Shaping a minibinder against Treponema dihydrofolate reductase

This site on dihydrofolate reductase from Treponema poses a problem of mixed chemistry. Greasy side chains lie beside charged ones and stretches of polar backbone, so a binder must cover the former while leaving the latter with partners or water. All structures here are computed, and changes in binding reflect a model's judgement of each interface, not a measurement.

Target: MIALIAAYAKNRAIGKDGKLPWKLTNELHHFRDVTAGNIVIMGRKTFESIGKPLTKRTTIVLSKSKRFSEKQPADAKLYGARNMQEALSLAETLAVKSDPPADIFFAGGEAVYAEALPLCSALYITEIDAYVDGDAFFPEFDEALFDKKIIKKITGDTLPCTYILYTKKRAIDFSA

Starting binder, 78 residues: DRIRERLRRALSKPEFRDLIERFRRVIRNAKRLGLLSPDSDDDDEIFKLFKRFLISLGYETRMNPAFQEEFIKAFRSQ

A model of the two together, with the target as the first chain:
């Protein structure tokens, strides 16, 4: 599965000054649970805002710089890619060799989401029930292209939010 | 062999040719990265990897028994 995972506010804000404009413990756990054991592709600014590699998954960082040979924990594999085609081809290669075969998640930022959205068959969205001042935004998309499923509503945190899964039908069937 | 003719037609559609070409890149990258032996050229091994590739993309893996032969012909034709 090629997917993206994002959290955005009512005004579609995803960040300000290279950082998340909110602190939600439940959202951190959701991100970790959804992407664990899989492959995550993200932009350099998003990777730097995390501050360290994500354990128990593989991370591919989009950057024109070739300086992604940093020492990593054994369970936090890190790769670089110079563009989306290179990142996706590497992710597909690593996914095929995983057992079971891994899923591929795009995890931001704004430019990465805009480029990845046409490639995704699933969108893991957290809608945050607030208007938030931001300088980076999740792209508009045609919801009619997807089946929408509300997974969970969170009401006992600092900001109420809703976990939503959007899925697109696959056009290809090899069964006969 | 009407089933094989239908499978050949399906495999020659642009969306399937693009998928086969993406899979060729996956095989080349796997060999380059040392994740697959450079000597890996066995049809059964290639087809097992292709099924895993489809699973990773979210396709169903149920297939007609004749599909492997027609896929391998298409994969190697280029």
């Amino acid at each position: 599965m090629i997917a993206l995972i994002a959290a955005y506010a009512k005004n579609r804000a995803i960040g300000k000054d290279g950082k998340l404009p909110w602190k939600l413990t439940n959202e951190l756990h959701h991100f970790r649970d959804v992407t664990a054991g899989n492959i995550v592709i993200m932009g350099r600014k998003t990777f730097e805002s995390i501050g360290k590699p994500l354990t128990k998954r593989t991370t591919i960082v989009l950057s024109k710089s070739k300086r992604f040979s940093e020492k990593q924990p054994a369970d936090a594999k890190l790769y670089g890619a110079r563009n989306m085609q290179e990142a996706l081809s590497l992710a597909e290669t690593l996914a095929v060799k995983s057992d079971p075969p891994a899923d591929i998640f795009f995890a931001g930022g704004e430019a990465v989401y805009a480029e990845a959205l046409p490639l995704c068959s699933a969108l893991y969205i957290t809608e945050i029930d607030a208007y938030v001042d931001g300088d980076a935004f999740f792209p508009e998309f045609d919801e009619a292209l997807f089946d929408k499923k509300i997974i969970k509503k969170i009401t006992g945190d600092t900001l109420p939010c809703t976990y939503i899964l959007y899925t697109k039908k696959r056009a290809i069937d090899f069964s006969a | 062999d009407r089933i094989r003719e239908r499978l050949r037609r399906a495999l020659s559609k642009p969306e399937f040719r693009d998928l086969i070409e993406r899979f060729r890149r996956v095989i080349r990258n796997a060999k380059r990265l040392g994740l697959l032996s450079p000597d890996s050229d066995d049809d059964d091994e290639i087809f097992k990897l292709f099924k895993r590739f489809l699973i990773s993309l979210g396709y169903e893996t149920r297939m007609n028994p004749a599909f492997q032969e027609e896929f391998i012909k298409a994969f190697r034709s280029q």

The binder's second and third helices meet the target helix bearing Glu92, Thr93 and Val96, while a short binder strand lies near the target's tail around Phe174. Each step mutates the working design, the best binder so far.

Q: Would you expect Leu19Tyr + Val26Ala + Ile55Gln to loosen the binder's predicted hold?

A: Yes, it loosens. Binder Val26 rests on target Glu92 and Thr93, Ile55 on Pro101, and Leu19 grazes Phe174. The variant cannot be placed reliably. Shrinking one nonpolar contact and making another polar may cost packing, but the effects cannot be separated. The starting design stays.

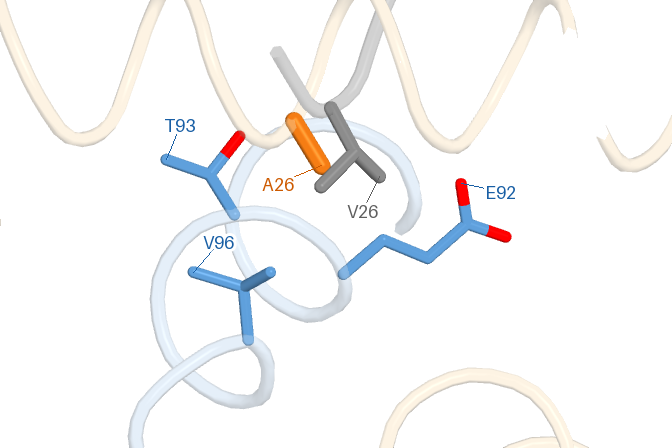
Val26Ala near target Glu92, Thr93 and Val96, with the old side chain gray, the new one orange and target residues blue. Here and below, any dashes link polar atoms that lie close in one sampled model; a bond that most other predictions lack is treated as absent in the text.

Q: Which is predicted to bind more tightly, Arg22Tyr + Phe53Met + Glu60Gln or the working design?

A: The working design, by far. Binder Arg22 forms a salt bridge with target Glu92, and Phe53 lies against Glu92 and Val96. The variant's position is uncertain, but losing the charge pair and the ring plausibly outweighs any relief from neutralizing binder Glu60 near target Asp173.

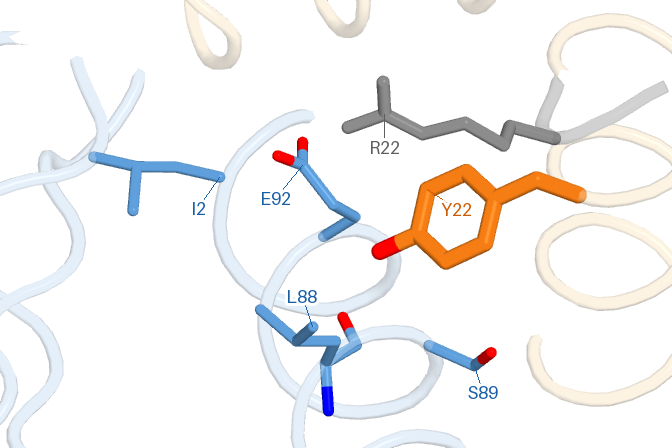
Arg22Tyr near target Ile2, Leu88, Ser89 and Glu92.

Q: Is Ile55Val + Leu57Val worth making?

A: Probably, yes: a gain in binding is predicted. In the third helix, Val55 still meets target Pro101, and Val57 still meets Ile2 and Glu92. Target Val96 gains contact with binder Arg52 and loses it with Leu49. Shorter side chains may let the helix settle more comfortably. Both mutations enter the working design.

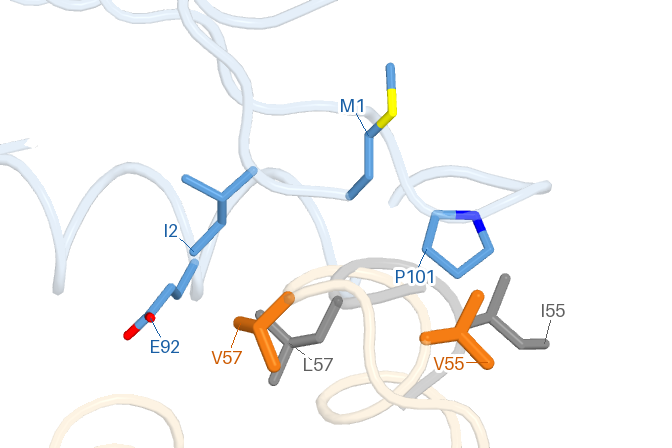
Leu57Val and Ile55Val with target Met1, Ile2, Glu92 and Pro101.

Q: Would you expect Arg6Gly to loosen the modelled hold?

A: No, it is about unchanged. Arg6, in the first helix, touches the target's last residue, Ala176, whereas glycine makes no lasting contact. That peripheral touch seems to matter little. Arg6 stays.

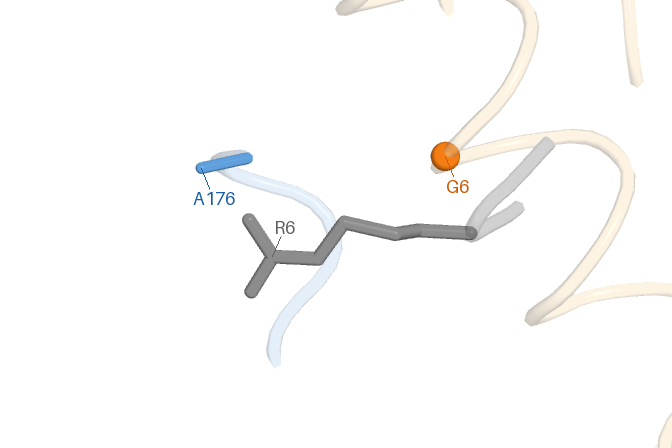
Arg6Gly beside target Ala176.

Q: Compare Phe53Arg + Gly58Ser with the working design: which is predicted to bind better?

A: The working design, by a wide margin, and no dependable arrangement emerges for the variant. Arginine might pair with target Glu92, but it lacks the ring that covers Glu92 and Val96. Binder Gly58 only brushes target Met1 and Arg170, though its loop may need glycine's flexibility.

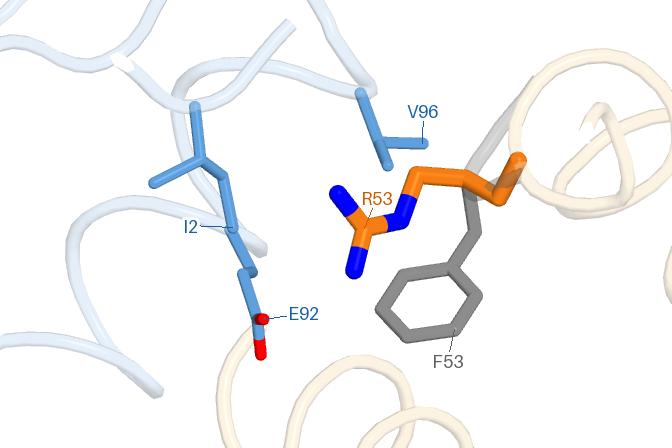
Phe53Arg, laid onto the earlier design's pose, with target Ile2, Glu92 and Val96.

Q: Is Leu49Met worth a try?

A: Not for binding; little change is expected. Methionine reaches from the third helix to target Val96, which leucine only skims, and binder Ser56 gains a hydrogen bond to the backbone of target Ala102. The added contacts bring no clear benefit, so Leu49 stays.

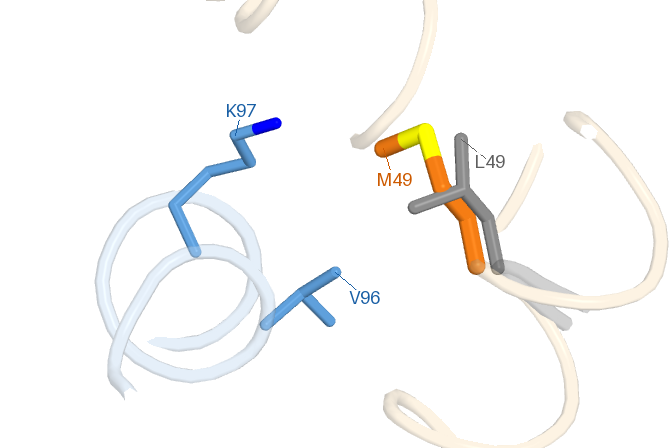
Leu49Met beside target Val96 and Lys97.

Q: Should Leu7Tyr loosen the predicted hold?

A: No, it stays much the same. Leu7, in the first helix, hardly reaches target Phe174; tyrosine lies against it and hydrogen-bonds to its backbone. Binder Asn64 also bonds to that backbone but loses packing with target Ser175. New hydrogen bonds may merely replace those to water. Leu7 remains.

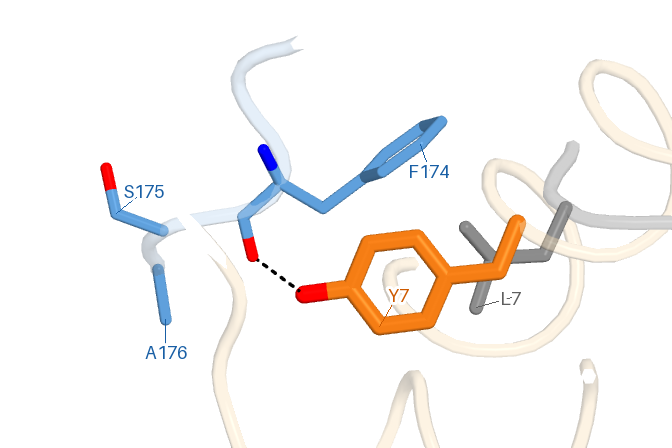
Leu7Tyr with target Phe174, Ser175 and Ala176.

Q: Which has the tighter computed binding, Val26Ile + Arg52Asp + Val55Ala or the working design?

A: The working design, by a long way. Binder Arg52 hydrogen-bonds to the backbone of target Val96 and Ser98 and lies along Val96 and Pro101. Aspartate is short and cannot donate those bonds. Isoleucine may also crowd Glu92 and Thr93, and alanine offers Pro101 less surface. With the variant's placement unclear, these remain inferences.

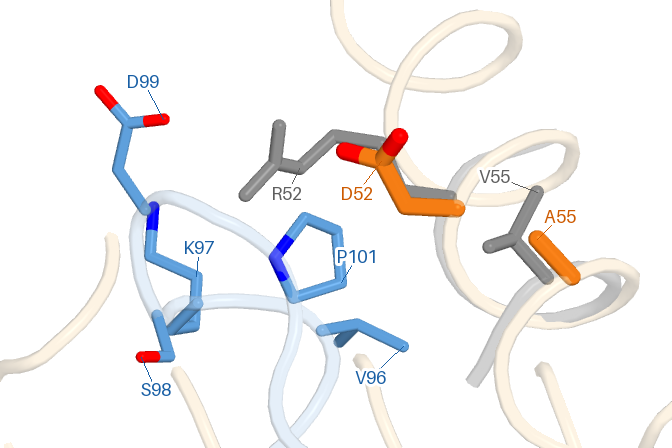
Arg52Asp and Val55Ala near target Val96, Lys97, Ser98, Asp99 and Pro101.

Q: Is Leu7Phe + Phe53Lys worthwhile?

A: Probably not; binding is predicted to fall sharply, and the model finds no convincing fit. Since position 7 tolerates tyrosine near target Phe174, suspicion falls on replacing the ring over Glu92 and Val96 with a flexible, charged chain. Neither mutation is kept.

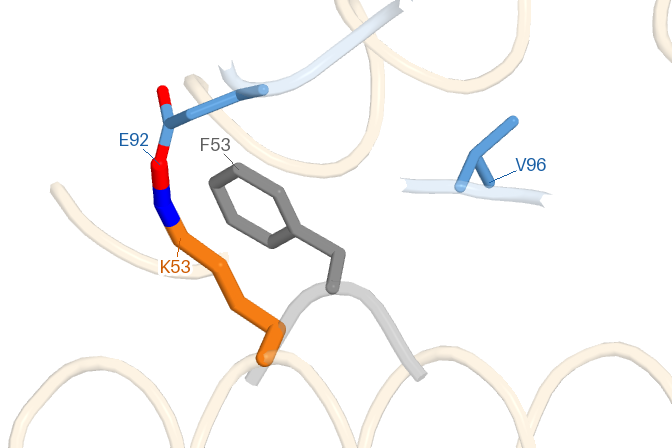
Phe53Lys near target Glu92 and Val96.

Q: Would you expect Arg52Thr + Ser56Trp + Tyr59Lys to loosen the modelled hold?

A: Yes, greatly, leaving the binder's position unresolved. Threonine probably cannot reach the target backbone that Arg52 bonds to. Binder Ser56 sits close enough to share a backbone hydrogen bond with target Met1, so tryptophan may not fit. Lysine replaces a loop ring lying on target Arg170 and Ile172, risking repulsion from the arginine. All are dropped.

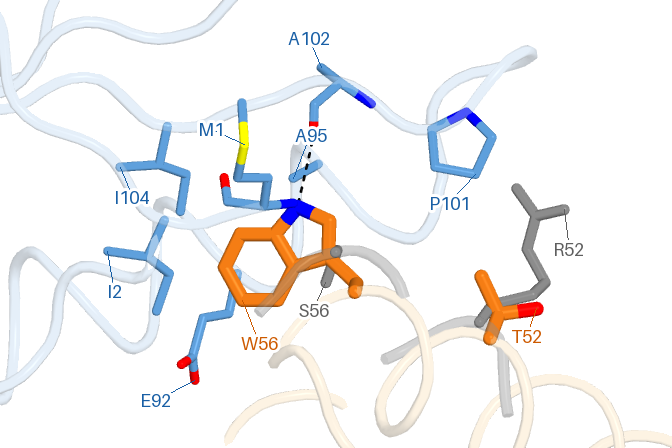
Ser56Trp and Arg52Thr near target Met1, Ile2, Glu92, Ala95, Pro101, Ala102 and Ile104.

Q: Compare Arg52Phe + Phe53Leu + Arg62Tyr with the working design: which is expected to bind more tightly?

A: The working design, by far; the variant has no trustworthy placement. Phenylalanine at 52 cannot donate hydrogen bonds to target Val96 and Ser98, and leucine at 53 keeps the greasiness but loses the flat face. Arg62, on the binder strand, only grazes target Phe174 and Ser175, so its part is unclear.

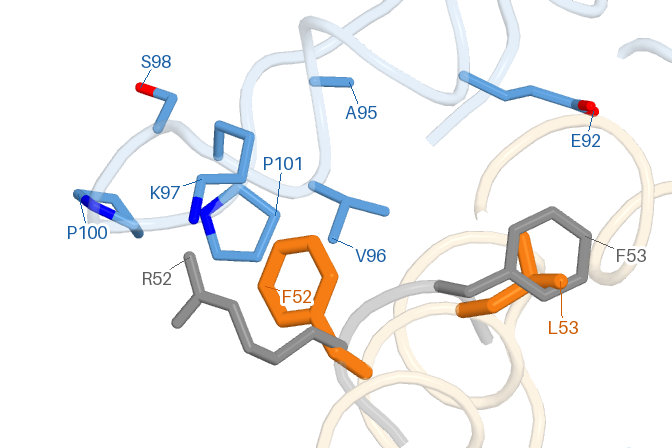
Arg52Phe and Phe53Leu, laid onto the earlier design's pose, near target Glu92, Ala95, Val96, Lys97, Ser98 and Pro101.

Q: Is Ala10Lys + Arg52Lys + Met63Phe worth making?

A: Probably, yes; binding is predicted to improve. Lys10 reaches from the first helix, where alanine made no steady contact, to bond with the backbone of target Asp173 and lie against Phe174. Phe63 also meets Phe174, which methionine only brushed. Lys52 preserves arginine's contacts, while binder Leu35 loses a backbone hydrogen bond to target Lys97. Better coverage of the tail may explain the gain, though no mutation is isolated. All three carry forward.

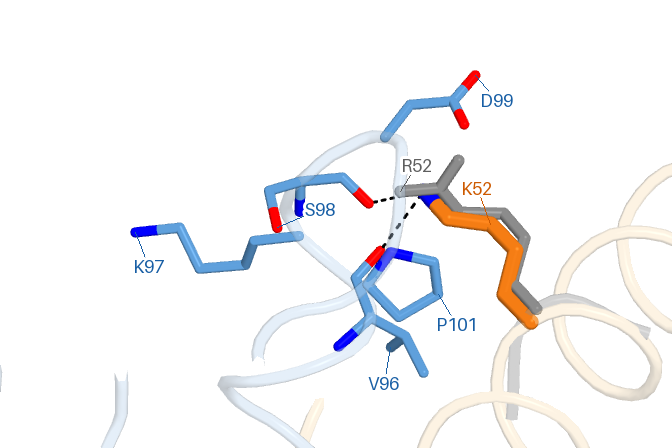
Arg52Lys with target Val96, Lys97, Ser98, Asp99 and Pro101.

Q: Will Arg25Gln + Val26Ser loosen the predicted hold?

A: Yes, severely. In the second helix, position 25 has only glancing contacts before and after. Ser26 still touches target Thr93 and gains a backbone hydrogen bond with it, but loses valine's packing on Glu92. Hydrogen bonds gained by binder Asn29 and Leu35 do not rescue it, suggesting that nonpolar fit matters more here. The pair is discarded.

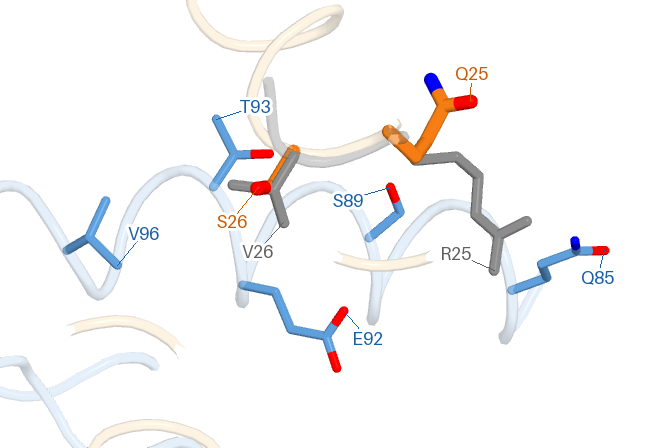
Val26Ser and Arg25Gln near target Gln85, Ser89, Glu92, Thr93 and Val96.

Q: Which is predicted to bind more tightly, Val57Leu or the working design?

A: The working design. Leucine keeps the contacts with target Ile2 and Glu92 and adds a backbone hydrogen bond with Arg170, while binder Tyr59 gains target Ala171. The contacts do not explain the decline, but this lone reversal supports keeping Val57.

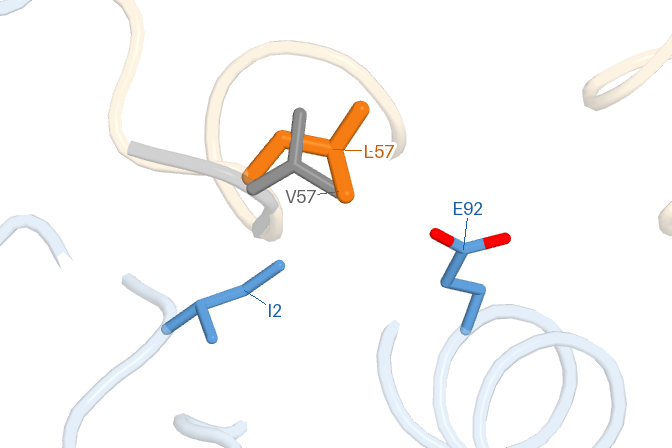
Val57Leu with target Ile2 and Glu92.

Q: Is Ser56Ala worth trying?

A: Probably, yes: tighter binding is expected. The backbone hydrogen bond with target Met1 persists, so the contacts offer no explanation. Alanine favors helices and avoids burying a hydroxyl, either of which could help. Ala56 joins the working design.

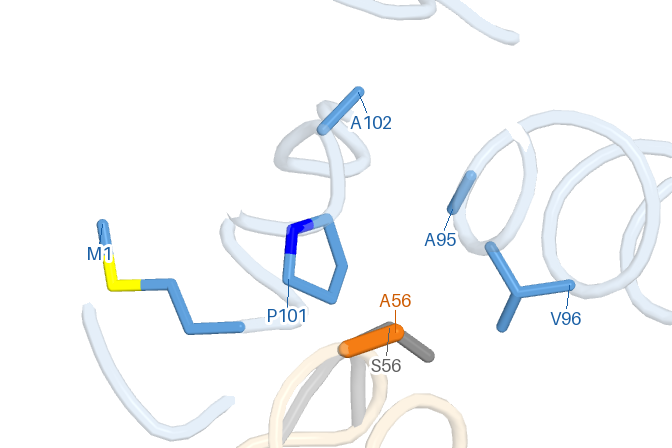
Ser56Ala near target Met1, Ala95, Val96, Pro101 and Ala102.

Q: Would you expect Val26Glu + Lys52Ala + Ala56Glu to loosen the computed hold?

A: Yes, drastically, and the variant cannot be positioned with confidence. Alanine removes the side chain that bonds to target Val96 and Ser98. Glutamate at 26 would face target Glu92 with like charge, and at 56 it may crowd the close approach to Met1. None is retained.

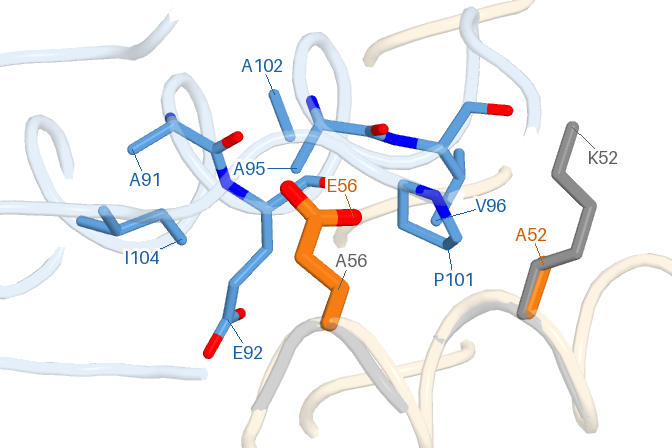
Lys52Ala and Ala56Glu, laid onto the earlier design's pose, near target Ala91, Glu92, Ala95, Val96, Pro101, Ala102 and Ile104.

Q: Compare Arg22Val + Phe53His with the working design: which has the stronger predicted binding?

A: The working design, by a large margin. His53 still lies on target Glu92 and adds a hydrogen bond to it, but Val22 scarcely reaches Glu92, so the salt bridge disappears. Binder Lys10 also loses a bond to the backbone of target Ala176. The lost charge pair, the more polar ring or both may be responsible.

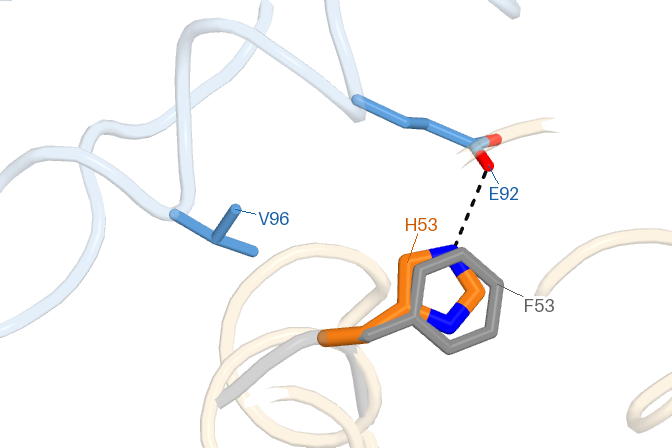
Phe53His with target Glu92 and Val96.

The best design overall carries Ala10Lys + Arg52Lys + Ile55Val + Ser56Ala + Leu57Val + Met63Phe. It is predicted to bind far better than the start, with a confidently modelled interface.

Final binder: DRIRERLRRKLSKPEFRDLIERFRRVIRNAKRLGLLSPDSDDDDEIFKLFKKFLVAVGYETRFNPAFQEEFIKAFRSQ

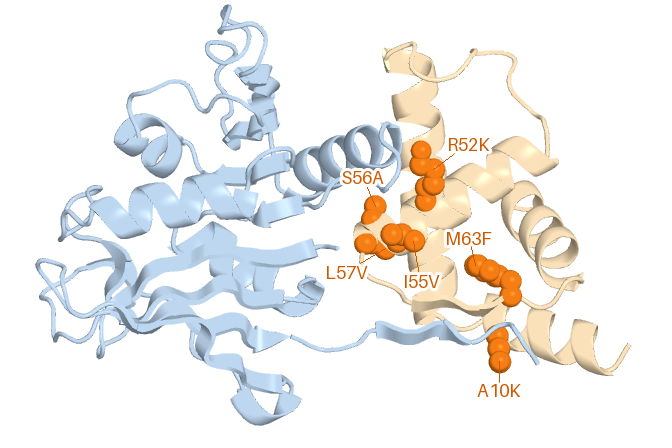
The final complex, with the target pale blue, the binder pale orange and side chains that differ from the start as orange spheres.

Around target Glu92 and Thr93, the predictions favor binder Arg22 for the salt bridge, with Val26 and Phe53 for packing. They favor a long, positive hydrogen-bond donor at 52, lysine or arginine, for the backbone of target Val96 and Ser98. Compact nonpolar residues suit 55 to 57, facing target Pro101, Met1 and Ile2. In the final model, binder Lys10, Phe16, Phe63 and Phe67 gather around target Phe174, while the binder strand pairs with the tail's backbone.

The predictions disfavor replacing Arg22, Val26 or Phe53, removing the donor at 52, and putting bulk or charge at 56, although all those warnings come from combined mutations. Extra contacts at 7 and 49 bring no clear predicted gain.